Designing a minibinder against the sulfur carrier protein ThiS

A histidine, the only one in the target, sits between a valine and an isoleucine near the end of the bacterial sulfur carrier protein ThiS. The site around it consists of largely nonpolar strands bordered by loops rich in glycine and arginine.

Target sequence: MTGGPTFSLNGERRPWTEVTVSVLLSDAGVDAARGGVAVARNGEVVPRPRWDQTAVQPDDRIEIVHIVRGG

Starting binder, 93 residues: QERYPEKTELVIDLADRKRRSERVGDISYTGEGDLFLFRVRKDGTVRFALEGASPSARKEVKELPPDPDEPDYIYIAVLVRDAAGARLRVTVQ

Here is the predicted structure of the unmutated complex.
């Protein structure tokens, strides 16, 4: 069985599907409307205004960090 | 004695690529791999320094949009490159 294309999210390989950074964040349960989130793609910060238009590609290295806020 | 502004300082070992989240005084951060996200008070002065870095090491610092629910804070992304073996010193005054 031939494996499909993949990408890396926070150091873990995942099956690639055609999604934007915005969709990837939503799938990860990250509220894109709030601050406290940073995204890098292939060693470059992807600023929030570009999340909706930035498509994840096969073999991309995506890093997502966010601050967990407490009371 | 008089009250003095406290200097908050932390040192991050950049060889450790696992996800880390820490809070030290008024600094909160989450980091993984090459990307670090800092949350610091808007009225503080923050500095980032690479220590023990090879000549090819680079850091990029980018201020991010604020969280509307936390108007007194700023978020700063720090992206490092070729910095294995170095430390990131973060100082807030």
């Amino acid at each position: 069985m031939t494996g499909g294309p993949t990408f890396s999210l926070n150091g873990e390989r995942r099956p690639w599907t055609e999604v934007t950074v915005s969709v990837l964040l939503s799938d990860a349960g990250v509220d894109a409307a709030r601050g406290g989130v940073a995204v890098a793609r292939n060693g470059e910060v992807v600023p929030r205004p570009r999340w909706d238009q930035t498509a994840v590609q096969p073999d991309d290295r995506i890093e997502i960090v966010h601050i967990v806020r407490g009371g | 004695q008089e009250r003095y502004p406290e200097k908050t300082e932390l040192v991050i070992d950049l060889a450790d690529r696992k996800r880390r989240s820490e809070r030290v005084g008024d600094i909160s951060y989450t980091g993984e791999g090459d990307l670090f996200l800092f949350r610091v008070r808007k009225d503080g002065t923050v500095r980032f320094a690479l220590e023990g870095a090879s000549p090819s090491a680079r850091k990029e610092v980018k201020e991010l949009p604020p969280d509307p629910d936390e108007p007194d804070y700023i978020y700063i992304a720090v992206l490092v490159r070729d910095a294995a073996g170095a430390r990131l010193r973060v100082t807030v005054q």

Nothing here is measured: all structures and effects on binding are computed.

At the start, the binder's Leu35 and Leu37, on strand 4, lie across the target's Ala38 and Val65, with binder strands 3 and 7 making contact on either side. Each step makes one or more replacements in the working design, the best one so far. Replacements always refer to the binder.

Step 1. Imagine a binder that differs from the starting design only by T30V/E32Y. How would its affinity compare?

Prediction: Higher affinity, and both replacements are carried forward. On strand 3, Thr30 hydrogen-bonds to the backbone of target His66, whereas Val30 lies against target Val65, His66 and Ile67. Glu32 merely rests on target Asn10, while Tyr32 also hydrogen-bonds to the backbone of Asn10 and Gly11 and meets Glu63. Binder Leu64 leaves target Ala38. Both the nonpolar contact and the new bonds plausibly help, but their shares cannot be separated.

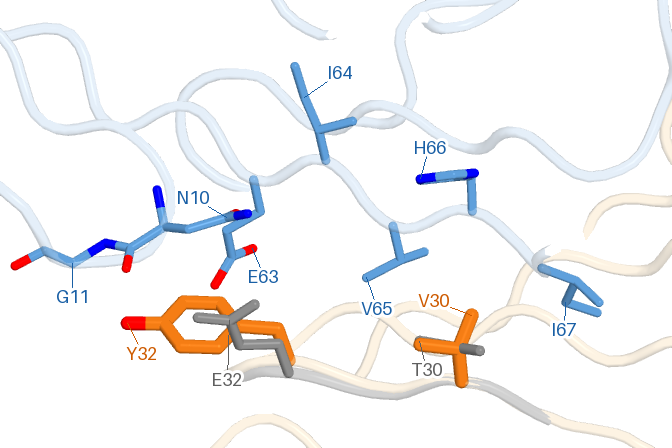
T30V/E32Y near target Asn10, Gly11 and Glu63 to Ile67, with old side chains gray, new ones orange and target residues blue. Dashes in these pictures mark polar contacts in a single prediction; a bond that most other predictions lack is treated as absent in the text.

Step 2. For binding to the target, is K62H an upgrade or a downgrade?

Prediction: An upgrade, and His62 joins the working design. Lysine and histidine at this strand 6 position both touch target Val45, so the contacts do not explain the gain.

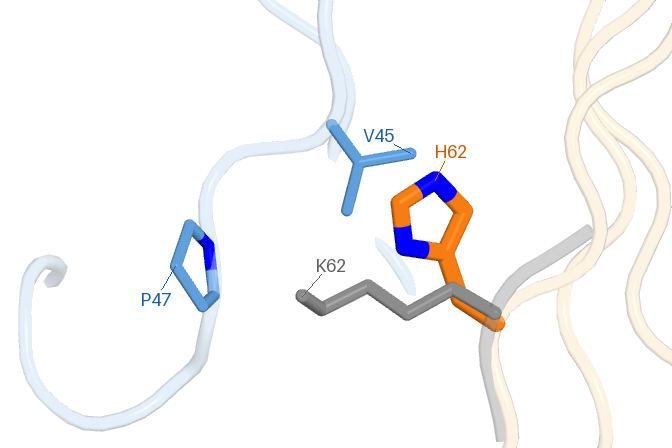
K62H beside target Val45 and Pro47.

Step 3. If the working design acquires V30L, which way does binding move?

Prediction: Sharply downward, so Val30 stays. Leucine keeps target Val65 and His66 but loses Ile67, and the binder's Asp67 and Asp69 give up contacts with target Gly35 and Arg34, respectively. Leucine branches farther from the backbone than valine does, and that shape may fit poorly here.

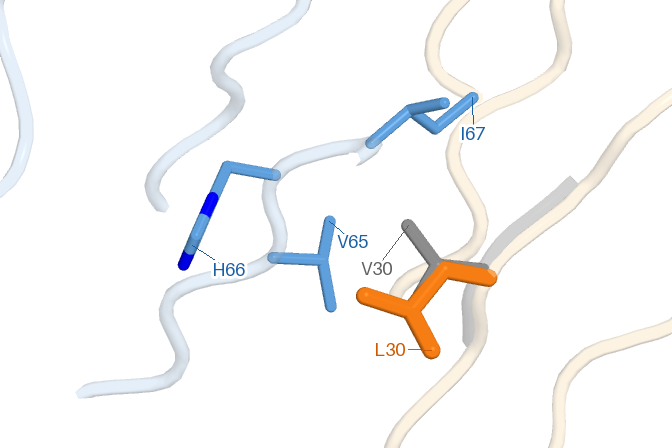
V30L with target Val65, His66 and Ile67.

Step 4. What verdict describes the binding consequence of Y32K/E70W?

Prediction: Decline. It is large, and the pair is dropped. Lys32 holds target Asn10 but lacks tyrosine's contacts with Gly11 and Glu63. In a binder loop, Trp70 only grazes target Arg69, where glutamate rested against it. The backbone bond between binder Asp34 and target Glu63 also goes. Either replacement could be responsible.

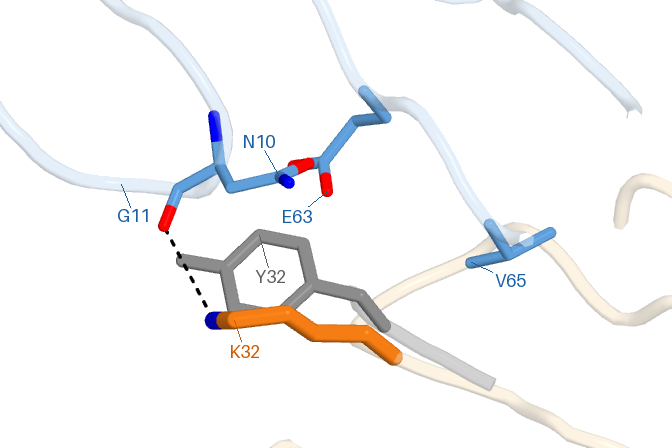
Y32K among target Asn10, Gly11, Glu63 and Val65.

Step 5. Suppose the only change is R81Y. How does affinity compare?

Prediction: Lower affinity, and Arg81 remains. Both residues hydrogen-bond from strand 7 to the backbone of target Gly43, which leaves the loss unexplained by contacts.

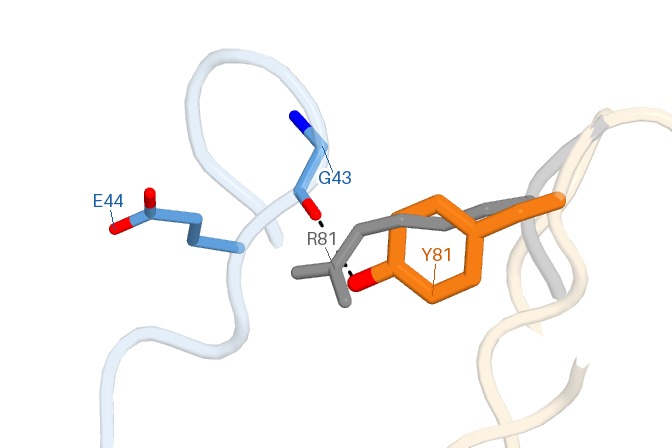
R81Y next to target Gly43 and Glu44.

Step 6. Is V30E/Y75R an upgrade or a downgrade for binding?

Prediction: A severe downgrade, and neither is kept. The variant cannot be placed reliably on the target, so its contacts are unknown. In the working design, Val30 covers target Val65 to Ile67, and Tyr75, on strand 7, covers target Gly35, Gly36 and Ile67. Charged side chains probably suit this largely nonpolar surface badly.

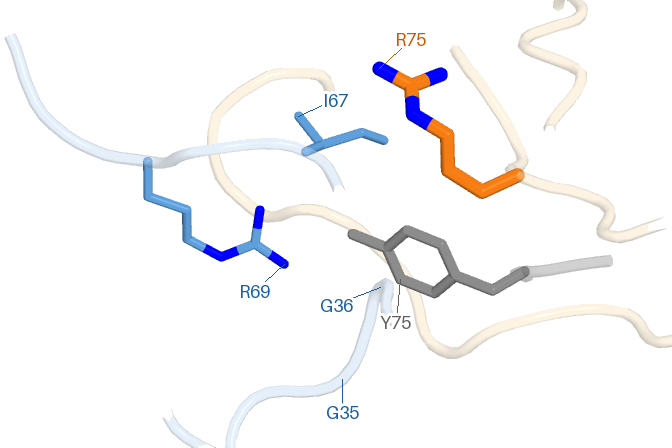
Y75R with target Gly35, Gly36, Ile67 and Arg69.

Step 7. Were the working design to take on V30H, where would binding go?

Prediction: Probably nowhere, and valine is retained. His30 trades target Val65 for Val68 while keeping His66 and Ile67. The binder's Glu70 and Tyr75 gain polar contacts with target Arg69, and its Pro65 reaches target Arg48, though its Asp69 leaves target Arg34. These shifts may cancel out. Since histidine is tolerated, size alone seems not to explain leucine's result.

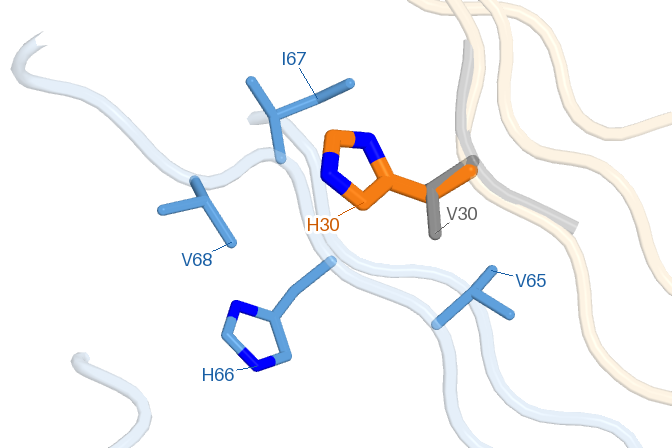
V30H along target Val65 to Val68.

Step 8. What does L35E do to binding?

Prediction: Decline. The fall is steep, no dependable bound arrangement emerges, and leucine stays. Binder Leu35 nestles among target Ala38, Val39, Ala40, Glu63 and Val65. Glutamate would presumably bury a negative charge in this mostly nonpolar patch, next to another acid.

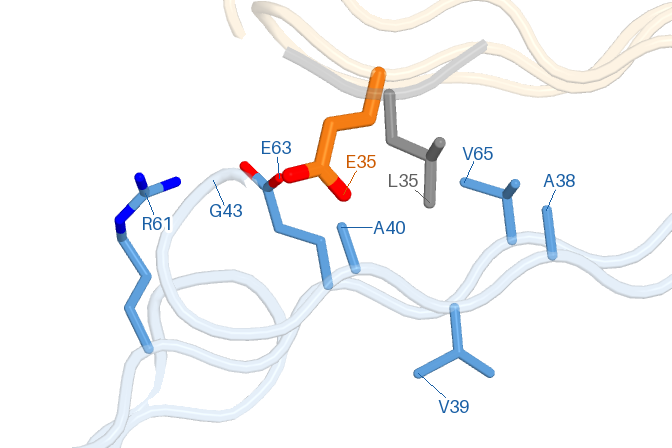
L35E laid onto the earlier design's pose, near target Ala38, Val39, Ala40, Glu63 and Val65.

Step 9. Picture the working design with D67K/R81S. How would its affinity compare?

Prediction: Lower affinity, so the pair is set aside. The binder's loop residue Asp67 forms a salt bridge with target Arg34 and a hydrogen bond to the backbone of Gly35. Lysine loses both and puts a positive charge beside that arginine. Ser81 lacks the bond to target Gly43, and binder Val30, Leu37 and Asp69 each shed a contact. Both replacements may contribute.

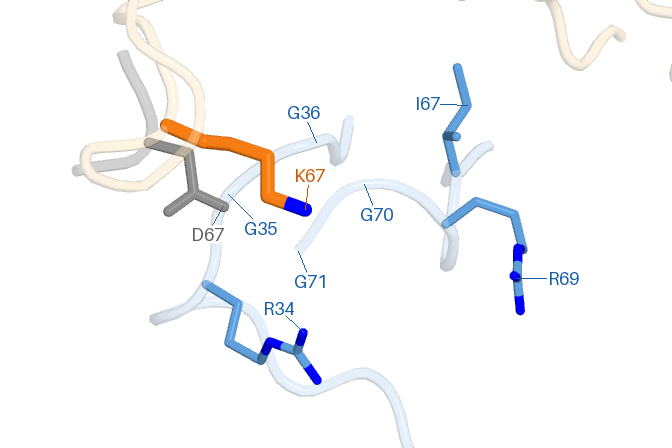
D67K near target Arg34, Gly35, Gly36 and Arg69.

Step 10. Does Y32M/L35V upgrade or downgrade binding?

Prediction: A downgrade, and it is not adopted. Met32 touches target Asn10 but makes neither of tyrosine's hydrogen bonds. Of leucine's target partners, Val35 keeps only Glu63, apparently being too short to reach the nonpolar patch. Binder Leu64 regains target Ala38 without making up the difference.

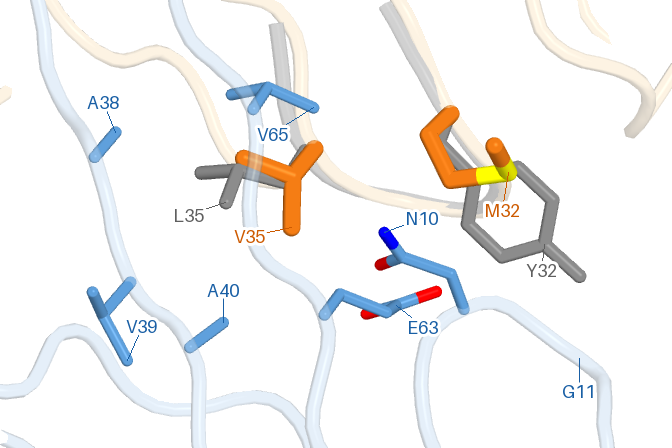
Y32M/L35V with target Asn10, Gly11, Ala38, Glu63 and Val65.

Step 11. If L37H enters the working design, in which direction does binding move?

Prediction: Far downward, so Leu37 stays. Histidine keeps most of leucine's target neighbours, loses His66 and adds a hydrogen bond to the backbone of Gly36. The binder's acidic loop gains salt bridges to target Arg69 while losing packing against Arg34. The likely lesson is that new polar bonds need not repay the cost of placing a polar ring on a nonpolar surface.

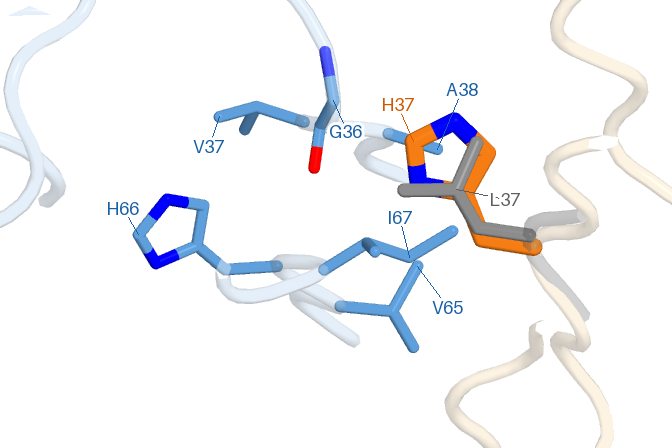
L37H against target Gly36 to Ala38 and Val65 to Ile67.

Step 12. Which verdict sums up the effect of D34W/L35I on binding?

Prediction: Decline. The loss is large, and both are discarded. Binder Asp34, in the loop before strand 4, has a salt bridge to target Arg61 and a backbone hydrogen bond to Glu63, whereas tryptophan finds no lasting contact. Ile35 retains only target Ala38 and Val65. Lost polar anchoring and thinner packing may both matter.

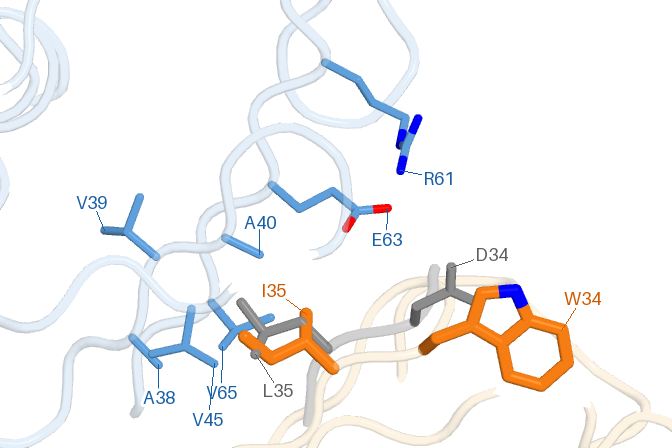
D34W/L35I near target Ala38, Arg61, Glu63 and Val65.

Step 13. Consider a version differing only by R19A/E70D. How does its affinity compare?

Prediction: Roughly unchanged, and the working design stands. The binder's loop residue Arg19 only brushes target His66, so alanine has little to lose. Asp70 stays against target Arg69 and adds a salt bridge, perhaps too exposed to water to be worth much.

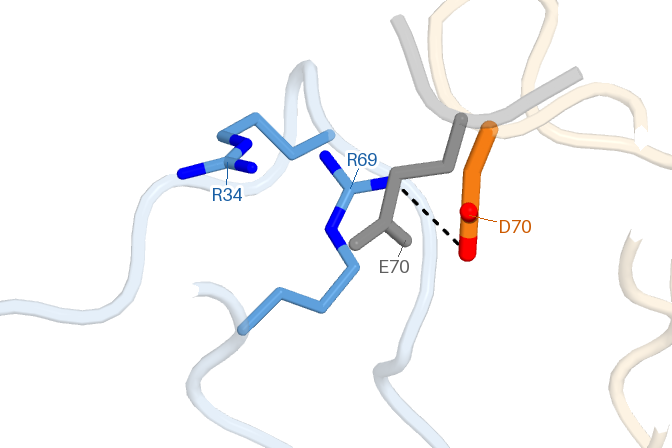
E70D with target Arg34 and Arg69.

Step 14. For binding, is E2A/S28E an upgrade or a downgrade?

Prediction: An upgrade, and both are carried forward. On strand 3, Ser28 scarcely reaches target Ile67, while the longer glutamate lies against it. Binder position 2 has no stable target contact before or after. The added packing is a plausible cause, but the two replacements are not tested apart.

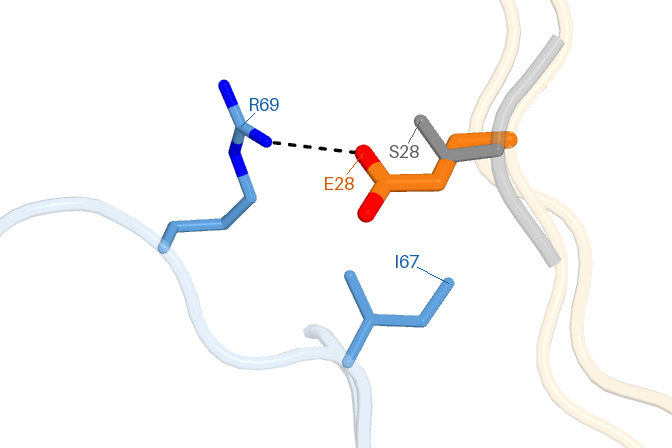
S28E beside target Ile67 and Arg69.

Step 15. Should the working design acquire H62V, which way would binding move?

Prediction: Downward, and His62 is kept. Valine still touches target Val45, although binder Arg39 loses target Ile67. Histidine now outperforms both lysine and valine with the same partner. Its flat ring may fit better, but the contacts do not settle this.

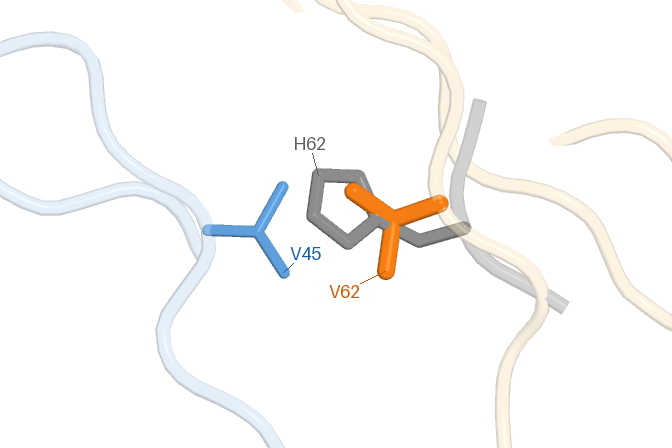
H62V next to target Val45.

Step 16. What follows for binding from L37H/R81G?

Prediction: Decline. It is a heavy one, and neither is retained. His37 hydrogen-bonds to the backbone of target Gly36 and Ala38 but gives up leucine's contact with Ile67, and Gly81 has no side chain to reach target Gly43. L37H is very costly alone in step 11, so it could account for much of this.

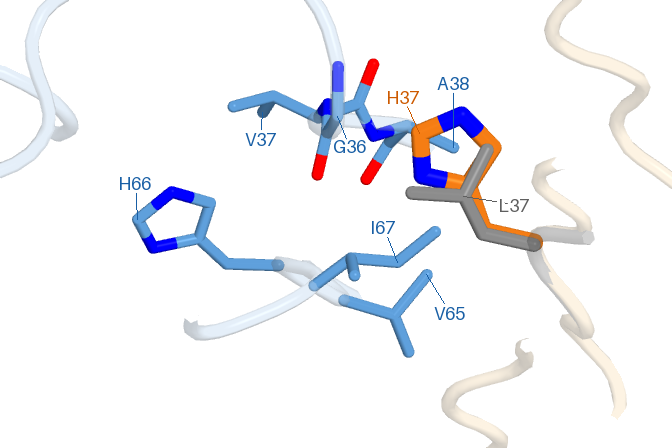
L37H among target Gly36, Val37, Ala38, Val65 and Ile67.

Step 17. Imagine the working design altered only by V30L/H62W. How would affinity compare?

Prediction: Much lower affinity, so the pair is rejected. Leu30 again touches target Val65 and His66 while missing Ile67. Trp62 keeps target Val45 and extends to Pro47. Step 3 makes leucine the likelier cause, leaving tryptophan's own effect unknown.

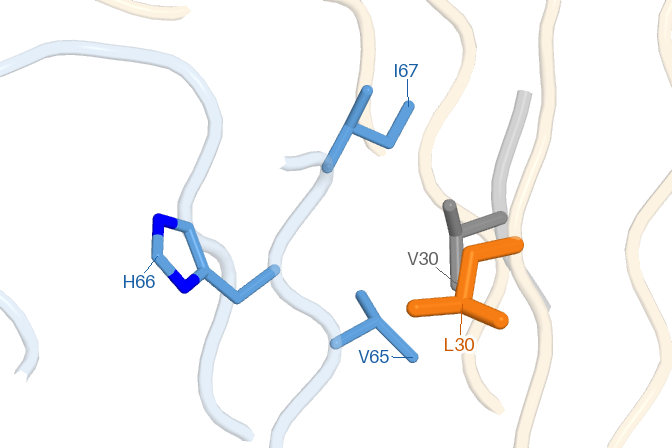
V30L beside target Val65, His66 and Ile67.

Step 18. Would L37F/D67K be an upgrade or a downgrade for binding?

Prediction: A major downgrade, with no trustworthy model of the complex, and the working design is unchanged. Phenylalanine may be too bulky for leucine's place against target Ala38 and Val65, while lysine removes the acid that pairs with target Arg34. Without new contacts to inspect, both reasons remain conjecture.

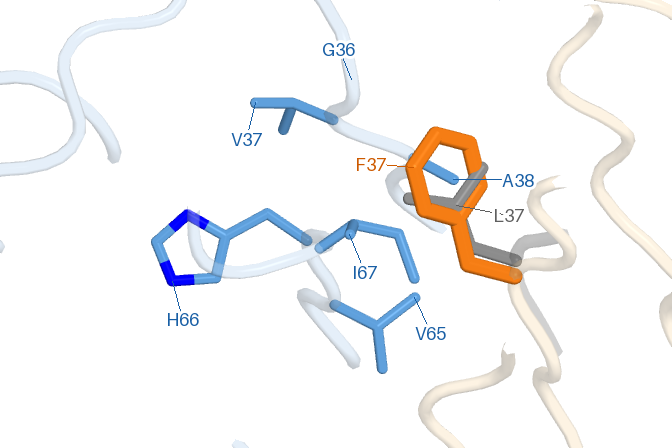
L37F with target Gly36 to Ala38 and Val65 to Ile67.

Step 19. If the working design takes Y75A, where does binding head?

Prediction: Steeply downward, so Tyr75 stays. Its ring lies over target Gly35, Gly36 and Ile67, and alanine holds none of them. Binder Asp67 also loses its hydrogen bond to target Gly35, and binder Leu37 trades target Ala38 for His66. Glycines leave the backbone exposed, which probably makes a good seat for a flat ring.

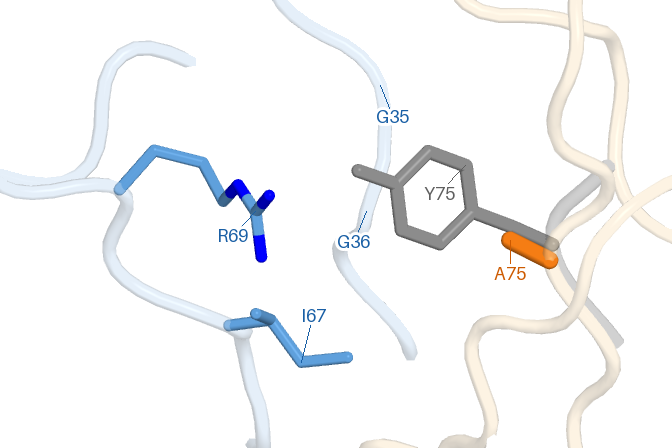
Y75A near target Gly35, Gly36, Ile67 and Arg69.

The best design overall is the one from step 14. It carries E2A/S28E/T30V/E32Y/K62H and is predicted to bind far better than the start, with a confidently modelled interface.

Final sequence: QARYPEKTELVIDLADRKRRSERVGDIEYVGYGDLFLFRVRKDGTVRFALEGASPSARKEVHELPPDPDEPDYIYIAVLVRDAAGARLRVTVQ

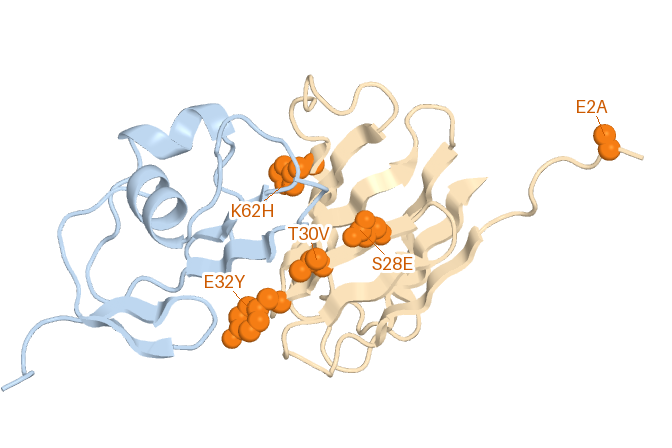
The whole final complex, with the target pale blue, the binder pale orange and side chains that differ from the start as orange spheres.

The predictions favor a binder with a nonpolar, closely fitted centre: leucines at 35 and 37 over the target's Ala38 and Val65, and Tyr75 over the target's Gly35, Gly36 and Ile67. At binder position 30 they favor valine, with histidine tolerated.

Around that centre, they favor the binder's His62 against target Val45 and its Arg81 at target Gly43. Paired replacements give less direct support to binder Tyr32 at target Asn10 and Gly11, binder Asp34 along target Glu63, binder Asp67 opposite target Arg34, and binder Glu28 against target Ile67.

They argue against a charge at binder position 35, a polar ring at 37, leucine at 30 and removal of the ring at 75, and more tentatively against a positive charge at 67. In these models, an extra hydrogen bond or salt bridge is no substitute for a well-fitted nonpolar centre.